# Reshaping a nanobody against a Maricaulis RelE/ParE toxin

The target is a RelE/ParE family toxin from a type II toxin-antitoxin system of Maricaulis.

Target sequence: MKRVRWSSRAGRDMTEAHDFIAQDDADAALRMILTVESATEYLLTYPSMGRQGRLKNTRELVIPHLPYLIVYRSASSEVEILRLLHTSRDRSK

Starting nanobody sequence: QVQLVESGGGLVRPGGSLRLSCAASGSIFRIRLMGWYRQAPGKQRELVARIFSFGFILYADSVKGRFTISRDNAKNAVYLQMNSLKPEDTAVYYCNAITVVGGITSYWGQGTQVTVSS

Here is the predicted structure of the unmutated complex.
Amino acid sequence: MKRVRWSSRAGRDMTEAHDFIAQDDADAALRMILTVESATEYLLTYPSMGRQGRLKNTRELVIPHLPYLIVYRSASSEVEILRLLHTSRDRSK
Amino acid sequence: QVQLVESGGGLVRPGGSLRLSCAASGSIFRIRLMGWYRQAPGKQRELVARIFSFGFILYADSVKGRFTISRDNAKNAVYLQMNSLKPEDTAVYYCNAITVVGGITSYWGQGTQVTVSS
């Protein structure tokens, strides 16, 4: 059975995004995490729904209604979440 | 339709430890996260720690390295191990659970007092 797995880097990305939002709106920070988690569940059924990523063997899924995307890769046994990035133009570094 | 029962609060000297417990019952399969908040007199309730059903954990900066949240799926319980306690940790600690069925619904326990004092 396929599973979603979060890399250590993606976990840090999630914490940083949460803390940034929570400074002004704790409920919005919670909604962001839950929305991102829900989006990753769709990748178990539709692993190719994200666009081709900038790095080899990666894909990018823009999170609906949020200024975030996830970078992920899909394999036979798992979908691995590599990054959670703000959709600003400096996400490639 | 989620009930939360906290335990483990008490009076402890600075540097001491306490372990809080929260048992969940009811519609527990719908819980997306559980956690602990605290409220000191005259202050707003603040997040201490959260553990999501998918395993992600968040801590407030003020407790990182001193507090550890964990979950026991067999008991449908969440725990907060509090080490190196300081007087500023004095507060009522509340267990929280969140379900998402169409929308976000919060459930709260009644709270347990933690007092850190000489």
């Amino acid at each position: 059975m396929k599973r979603v797995r979060w890399s250590s880097r993606a976990g840090r990305d999630m914490t940083e995004a949460h803390d940034f939002i929570a400074q002004d709106d704790a409920d919005a920070a919670l909604r962001m995490i839950l929305t991102v988690e829900s989006a990753t569940e769709y990748l178990l059924t539709y692993p190719s729904m994200g666009r081709q990523g900038r790095l080899k063997n990666t894909r990018e899924l823009v999170i609906p209604h949020l200024p975030y995307l996830i970078v992920y890769r899909s394999a036979s046994s798992e979908v691995e979440i590599l990054r959670l990035l703000h959709t600003s133009r400096d996400r490639s570094k | 339709q989620v009930q939360l029962v906290e335990s483990g609060g008490g009076l402890v000297r600075p540097g001491g430890s306490l372990r809080l417990s929260c048992a969940a019952s009811g519609s527990i399969f719908r819980i997306r996260l559980m956690g602990w908040y605290r409220q000191a007199p005259g202050k707003q309730r603040e997040l201490v720690a959260r553990i999501f059903s998918f395993g992600f954990i968040l801590y407030a900066d003020s407790v990182k390295g001193r507090f550890t949240i964990s979950r026991d799926n067999a008991k449908n319980a969440v725990y907060l191990q509090m080490n190196s306690l300081k007087p500023e940790d004095t507060a009522v600690y509340y267990c929280n659970a969140i379900t998402v069925v169409g929308g976000i619904t919060s459930y709260w326990g009644q709270g347990t007092q933690v007092t850190v004092s000489s």

The toxin's site is mostly helical. One stretch supplies G11, M14, T15 and H18, another supplies L30, R31, I33, L34, E37 and S38, and a strand adds W6. The nanobody meets it with R32 in CDR1, with R50, F52, F54, F56 and L58 in CDR2, and with I104 in CDR3.

Numbering is sequential along each chain, with no antibody scheme, and every change is to the nanobody. All structures and outcomes here are computed predictions, with no binding measurements behind them.

## 1. R50->V and F56->N

Problem: R50 rests on target L30, and F56 covers target G11, M14, T15 and I33. How does a design with R50->V and F56->N compare with the start?

Solution: It comes out behind in the prediction and cannot be placed reliably on the toxin. Polar asparagine may suit the M14 and I33 patch of the target poorly, but either change could be responsible.

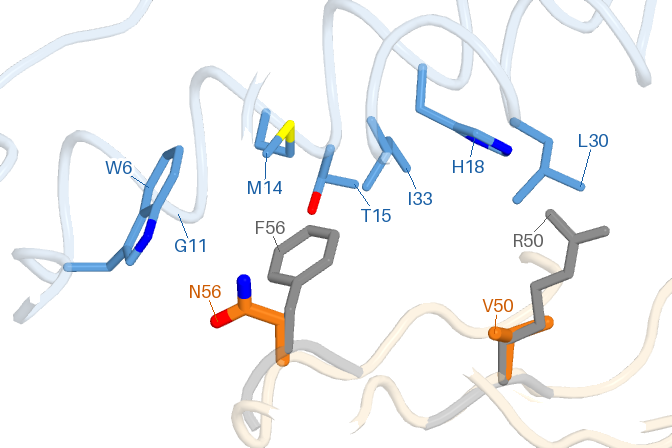
F56->N and R50->V overlaid on the earlier pose, with old side chains gray, new ones orange and target residues, including M14, L30 and I33, blue. Dashes in these pictures mark polar contacts in a single prediction; only those that persist from model to model count as bonds in the text.

## 2. F56->A

Problem: F56->A alone removes the ring lying over target G11, M14, T15 and I33. What follows?

Solution: The design falls far behind the start in the prediction, with no dependable placement. A methyl group is probably too small to cover this patch.

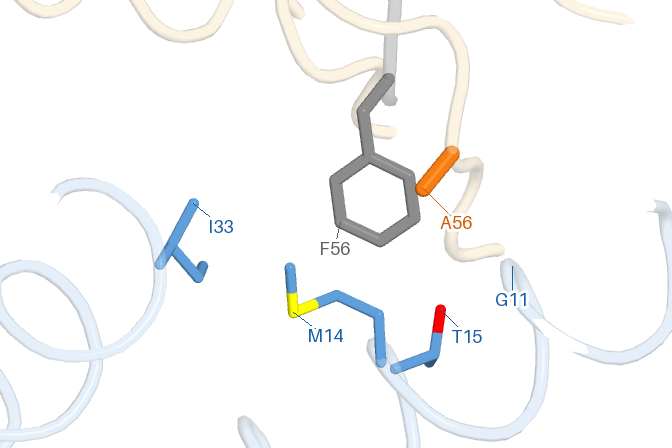
F56->A beside target G11, M14, T15 and I33.

## 3. F54->N

Problem: F54 sits against target W6, I33 and E37. How does F54->N fare?

Solution: It comes out far behind, and the predicted arrangement is uncertain. Target W6 and I33 offer nonpolar surface that a small amide probably cannot match as a phenyl ring does.

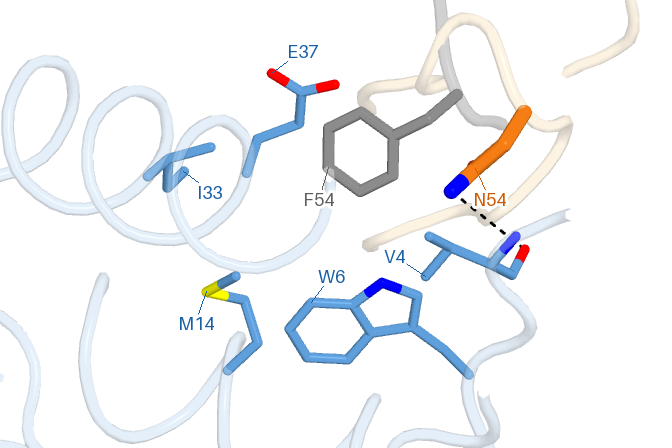
F54->N beside target V4, W6, M14, I33 and E37.

## 4. L33->F, L58->D and I104->R

Problem: In CDR1, L33 grazes target L30 and L34, while L58 meets target H18 and I104 meets target R31. What do L33->F, L58->D and I104->R do together?

Solution: The prediction puts this design behind the start and leaves its contacts unresolved. R104 might repel target R31, though the added bulk at 33 or charge at 58 could also matter.

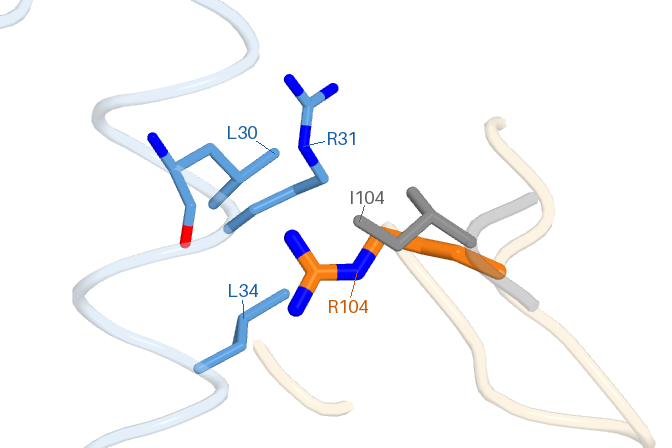
I104->R overlaid on the earlier pose, near target L30, R31 and L34.

## 5. F52->V

Problem: F52 lies across target L30, I33 and L34. What is the effect of F52->V?

Solution: This design lands far behind in the prediction, without a trustworthy pose. Valine is still hydrophobic, but it likely lacks the reach to span these aliphatic side chains.

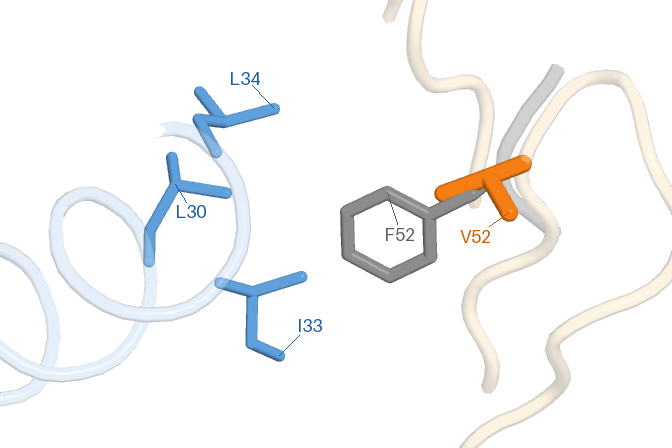
F52->V overlaid on the earlier pose, near target L30, I33 and L34.

## 6. R50->Y, F54->R and F56->Y

Problem: R50 touches target L30, F54 touches target W6, I33 and E37, and F56 covers the patch around target M14. How do R50->Y, F54->R and F56->Y fare?

Solution: Together they come out far behind, and no clear binding mode is predicted. Bringing a charge and hydroxyls onto largely nonpolar surface may be costly, but the changes cannot be judged separately.

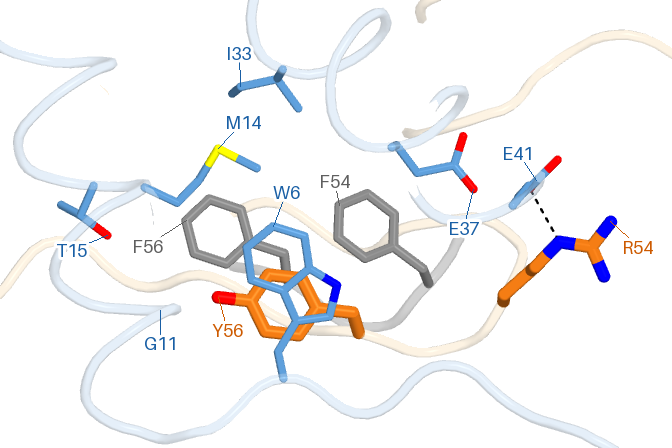
F56->Y and F54->R near target W6, M14, I33 and E37.

## 7. R32->Q

Problem: R32 leans on target L34 and forms a salt bridge with target E37. What happens with R32->Q?

Solution: The design comes out behind in the prediction, so the start remains the running best. Its placement is doubtful, plausibly because shorter, neutral glutamine cannot preserve the charge pair.

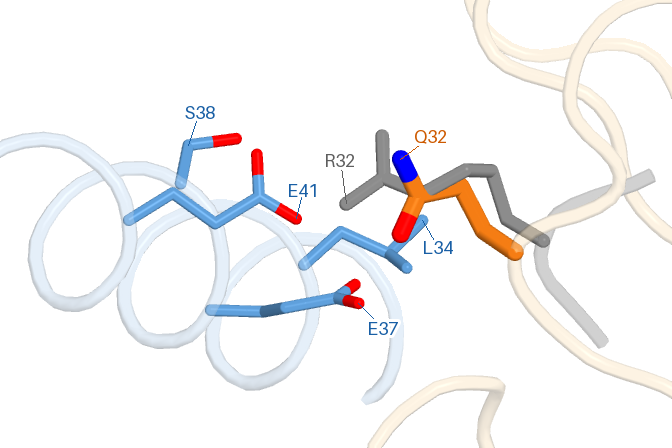
R32->Q beside target L34, E37, S38 and E41.

## 8. F56->L and G102->R

Problem: F56 covers target G11, M14, T15 and I33, while G102 in CDR3 makes no lasting contact. Where do F56->L and G102->R leave the design?

Solution: It comes out ahead in the prediction and becomes the running best, carrying both changes forward. L56 sits against target M14 and I33, and R102 finds no steady partner. Leucine may fit this hydrophobic patch more comfortably than a ring, although this pair alone cannot assign the credit.

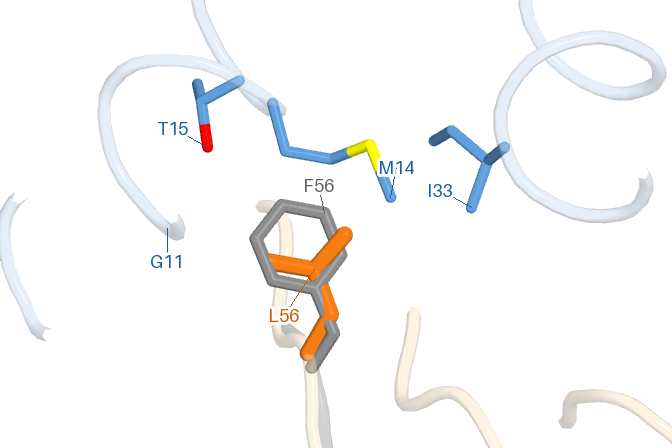
F56->L beside target G11, M14, T15 and I33.

## 9. R32->W, L33->W and L56->P

Problem: Besides its earlier contacts, R32 now hydrogen-bonds to target S38 and the backbone of target L34. L33 brushes target L30 and L34, and L56 meets target M14 and I33. What comes of R32->W, L33->W and L56->P?

Solution: The prediction places the design far behind the running best, with no reliable contacts to inspect. Tryptophan at 32 cannot form a salt bridge, the large rings may crowd CDR1, and proline may distort CDR2. Any of these could contribute.

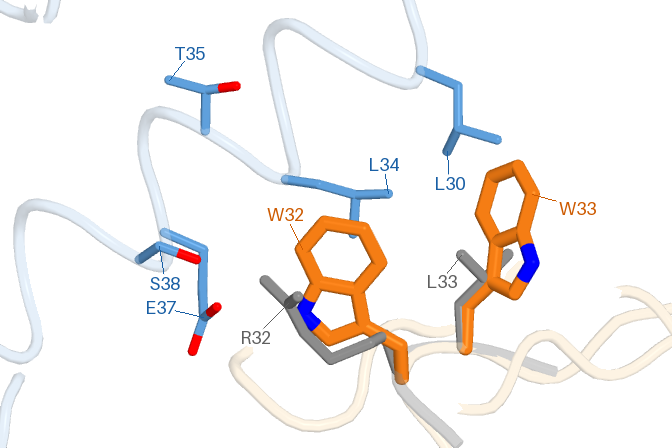
R32->W and L33->W overlaid on the earlier pose, near target L30, L34, E37 and S38.

## 10. L58->Y and I104->Y

Problem: In the running best, L58 touches target T15 and H18, and I104 touches target L34. How do L58->Y and I104->Y compare?

Solution: They come out far behind in the prediction. Y58 keeps target H18 but loses T15, and Y104 stays on target L34. The nanobody shifts, and R32 loses its hydrogen bond to target S38, suggesting that one or both rings are too bulky for the earlier fit.

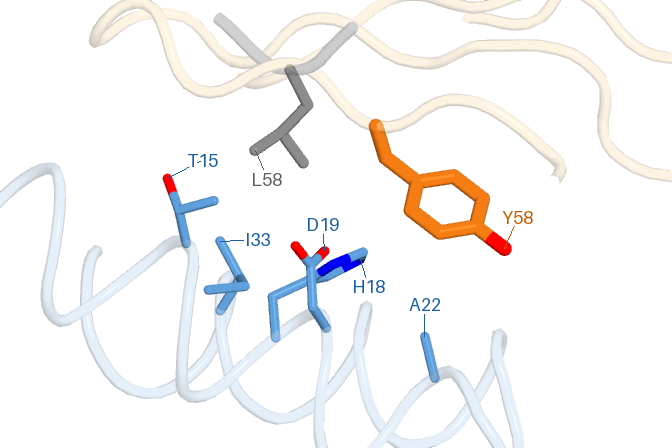
L58->Y beside target T15, H18, D19, A22 and I33.

## 11. F52->Y, F54->D and V100->T

Problem: F52 covers target L30, I33 and L34, and F54 now meets target W6, M14, I33 and E37. V100 in CDR3 only skims target L34. What do F52->Y, F54->D and V100->T produce?

Solution: The result is far behind, with no settled orientation in the prediction. Every change adds polarity, and aspartate near target E37 may be repelled, but no single cause is isolated.

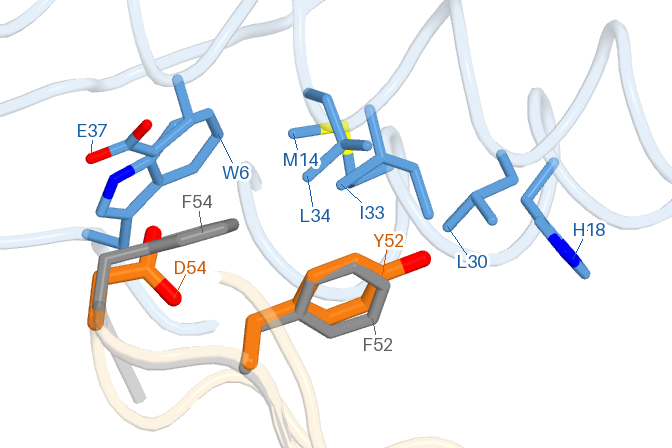
F54->D and F52->Y overlaid on the earlier pose, near target W6, L30, I33, L34 and E37.

## 12. R32->I, F54->Y and L56->F

Problem: R32 engages target L34, E37 and S38, F54 lies by target W6, and L56 meets target M14 and I33. How does a design with R32->I, F54->Y and L56->F do?

Solution: It comes out far behind in the prediction, and its docking is uncertain. Phenylalanine at 56 is accommodated in the starting design, so the missing arginine or the new hydroxyl at 54 seems the likelier cause.

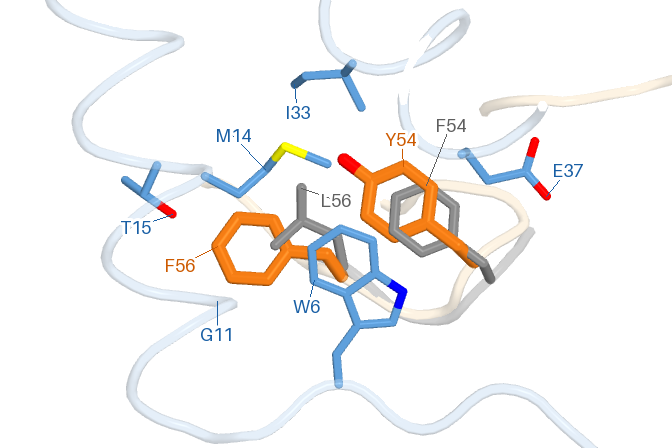
F54->Y and L56->F overlaid on the earlier pose, near target W6, M14, I33 and E37.

## 13. F54->W

Problem: F54->W enlarges the ring that touches target W6, M14, I33 and E37. What is the outcome?

Solution: The design drops far behind in the prediction. W54 retains target W6, M14 and E37 but loses I33. R32 gains a salt bridge with target E41 while losing its packing against target L34 and its hydrogen bond to target S38. The larger ring seems to disturb the neighbouring fit more than the new charge pair can repay.

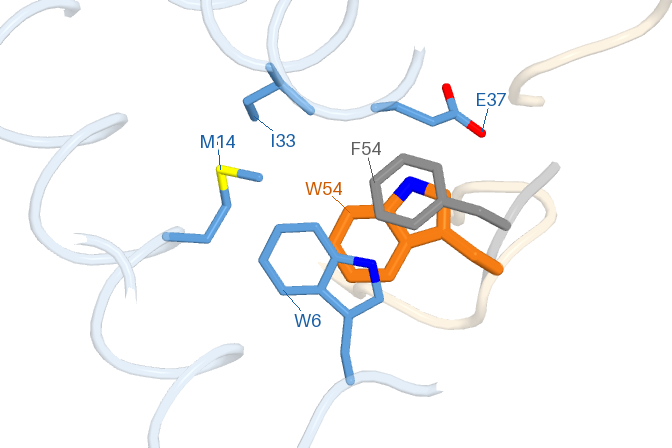
F54->W beside target W6, M14, I33 and E37.

## 14. R30->S, L33->V and L56->F

Problem: Nanobody R30 in CDR1 has no persistent contact, L33 grazes target L30 and L34, and L56 meets target M14 and I33. What happens with R30->S, L33->V and L56->F?

Solution: This design comes out ahead in the prediction, and all three changes enter the running best. F56 again covers target G11, M14, T15 and I33, while R32 loses its hydrogen bond to target S38. S30 and V33 touch the toxin as little as their predecessors, so the contacts do not clearly explain the gain.

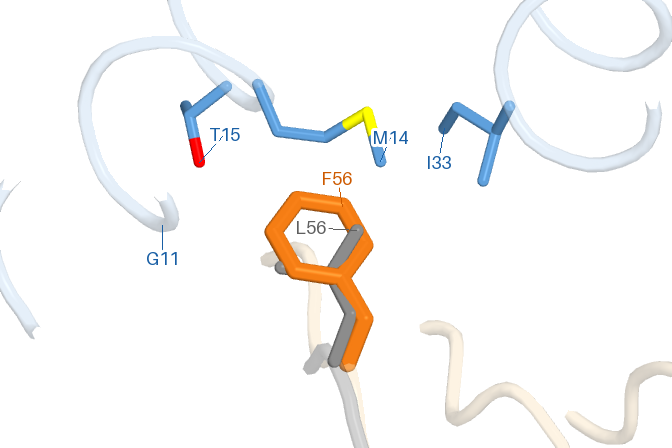
L56->F beside target G11, M14, T15 and I33.

## 15. F56->L

Problem: With F56 on target G11, M14, T15 and I33, what does F56->L do on its own?

Solution: It moves ahead in the prediction and is kept in the running best. L56 touches target G11, M14 and I33, and R32 regains hydrogen bonds to target S38 and the backbone of target L34. Here leucine earns the credit, perhaps because its smaller size lets CDR1 settle against the helix. By inference, the gain in design 14 comes from R30->S, L33->V or both.

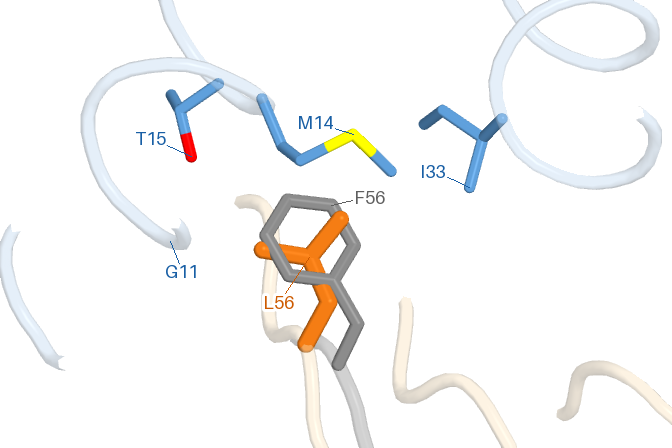
F56->L beside target G11, M14, T15 and I33.

## 16. F54->L and L56->M

Problem: F54 meets target W6, M14, I33 and E37, and L56 meets target G11, M14 and I33. How do F54->L and L56->M fare?

Solution: The pair comes out far behind in the prediction. L54 leaves target W6, M14 and I33 to lie against target E37 and E41, with a backbone hydrogen bond to E37. M56 keeps target M14 and I33, and nanobody I98 picks up target L30. Lost hydrophobic packing at 54 is a plausible cause, though methionine may contribute.

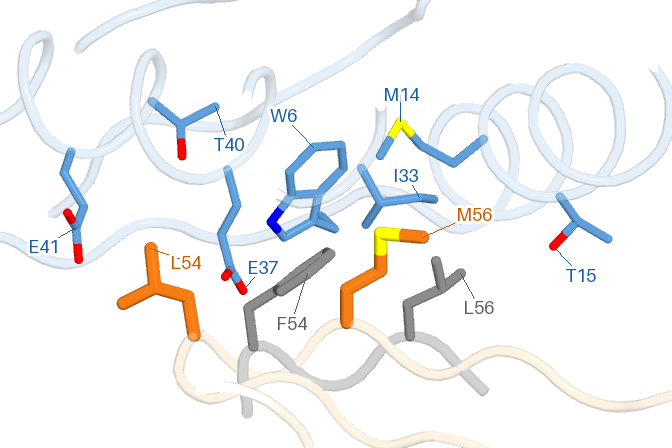
F54->L and L56->M near target W6, M14, I33, E37 and E41.

## What this target wants from a binder

Design 15 is the best overall, carrying R30->S, L33->V, F56->L and G102->R. It comes out far ahead of the start, and its interface is predicted with moderate confidence.

Final sequence: QVQLVESGGGLVRPGGSLRLSCAASGSIFSIRVMGWYRQAPGKQRELVARIFSFGLILYADSVKGRFTISRDNAKNAVYLQMNSLKPEDTAVYYCNAITVVRGITSYWGQGTQVTVSS

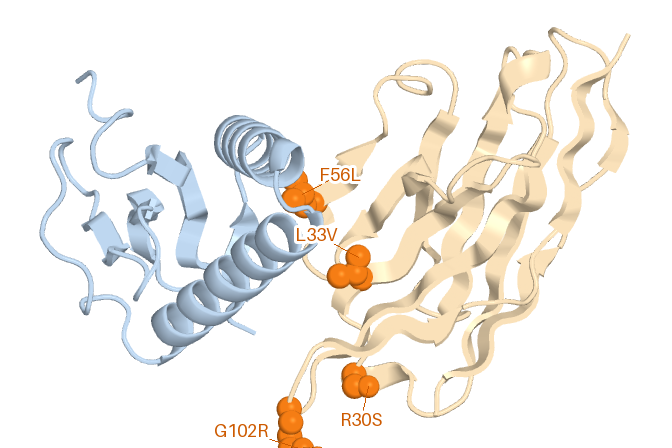
The final complex, with the target pale blue, the nanobody pale orange and side chains that differ from the start as orange spheres.

The predictions favor a hydrophobic CDR2 with closely matched side-chain sizes. F52 spans target L30, I33 and L34, while F54 fits among target W6, M14, I33 and E37. Position 56 does best with leucine against target G11, M14 and I33, with phenylalanine tolerated. Beside this core, the predictions favor arginine at 32, which pairs with target E37 and hydrogen-bonds to the same helix.

At the rim, R50, L58 and I104 are reasonable to keep, although they are replaced only in combination. S30, V33 and R102 belong to the best design, but they make little or no contact and their separate effects are unknown.

The changes the predictions most clearly disfavor are valine at 52, alanine at 56, asparagine or tryptophan at 54, and glutamine at 32. The combined changes also suggest avoiding charge in the hydrophobic core and paired tyrosines at 58 and 104.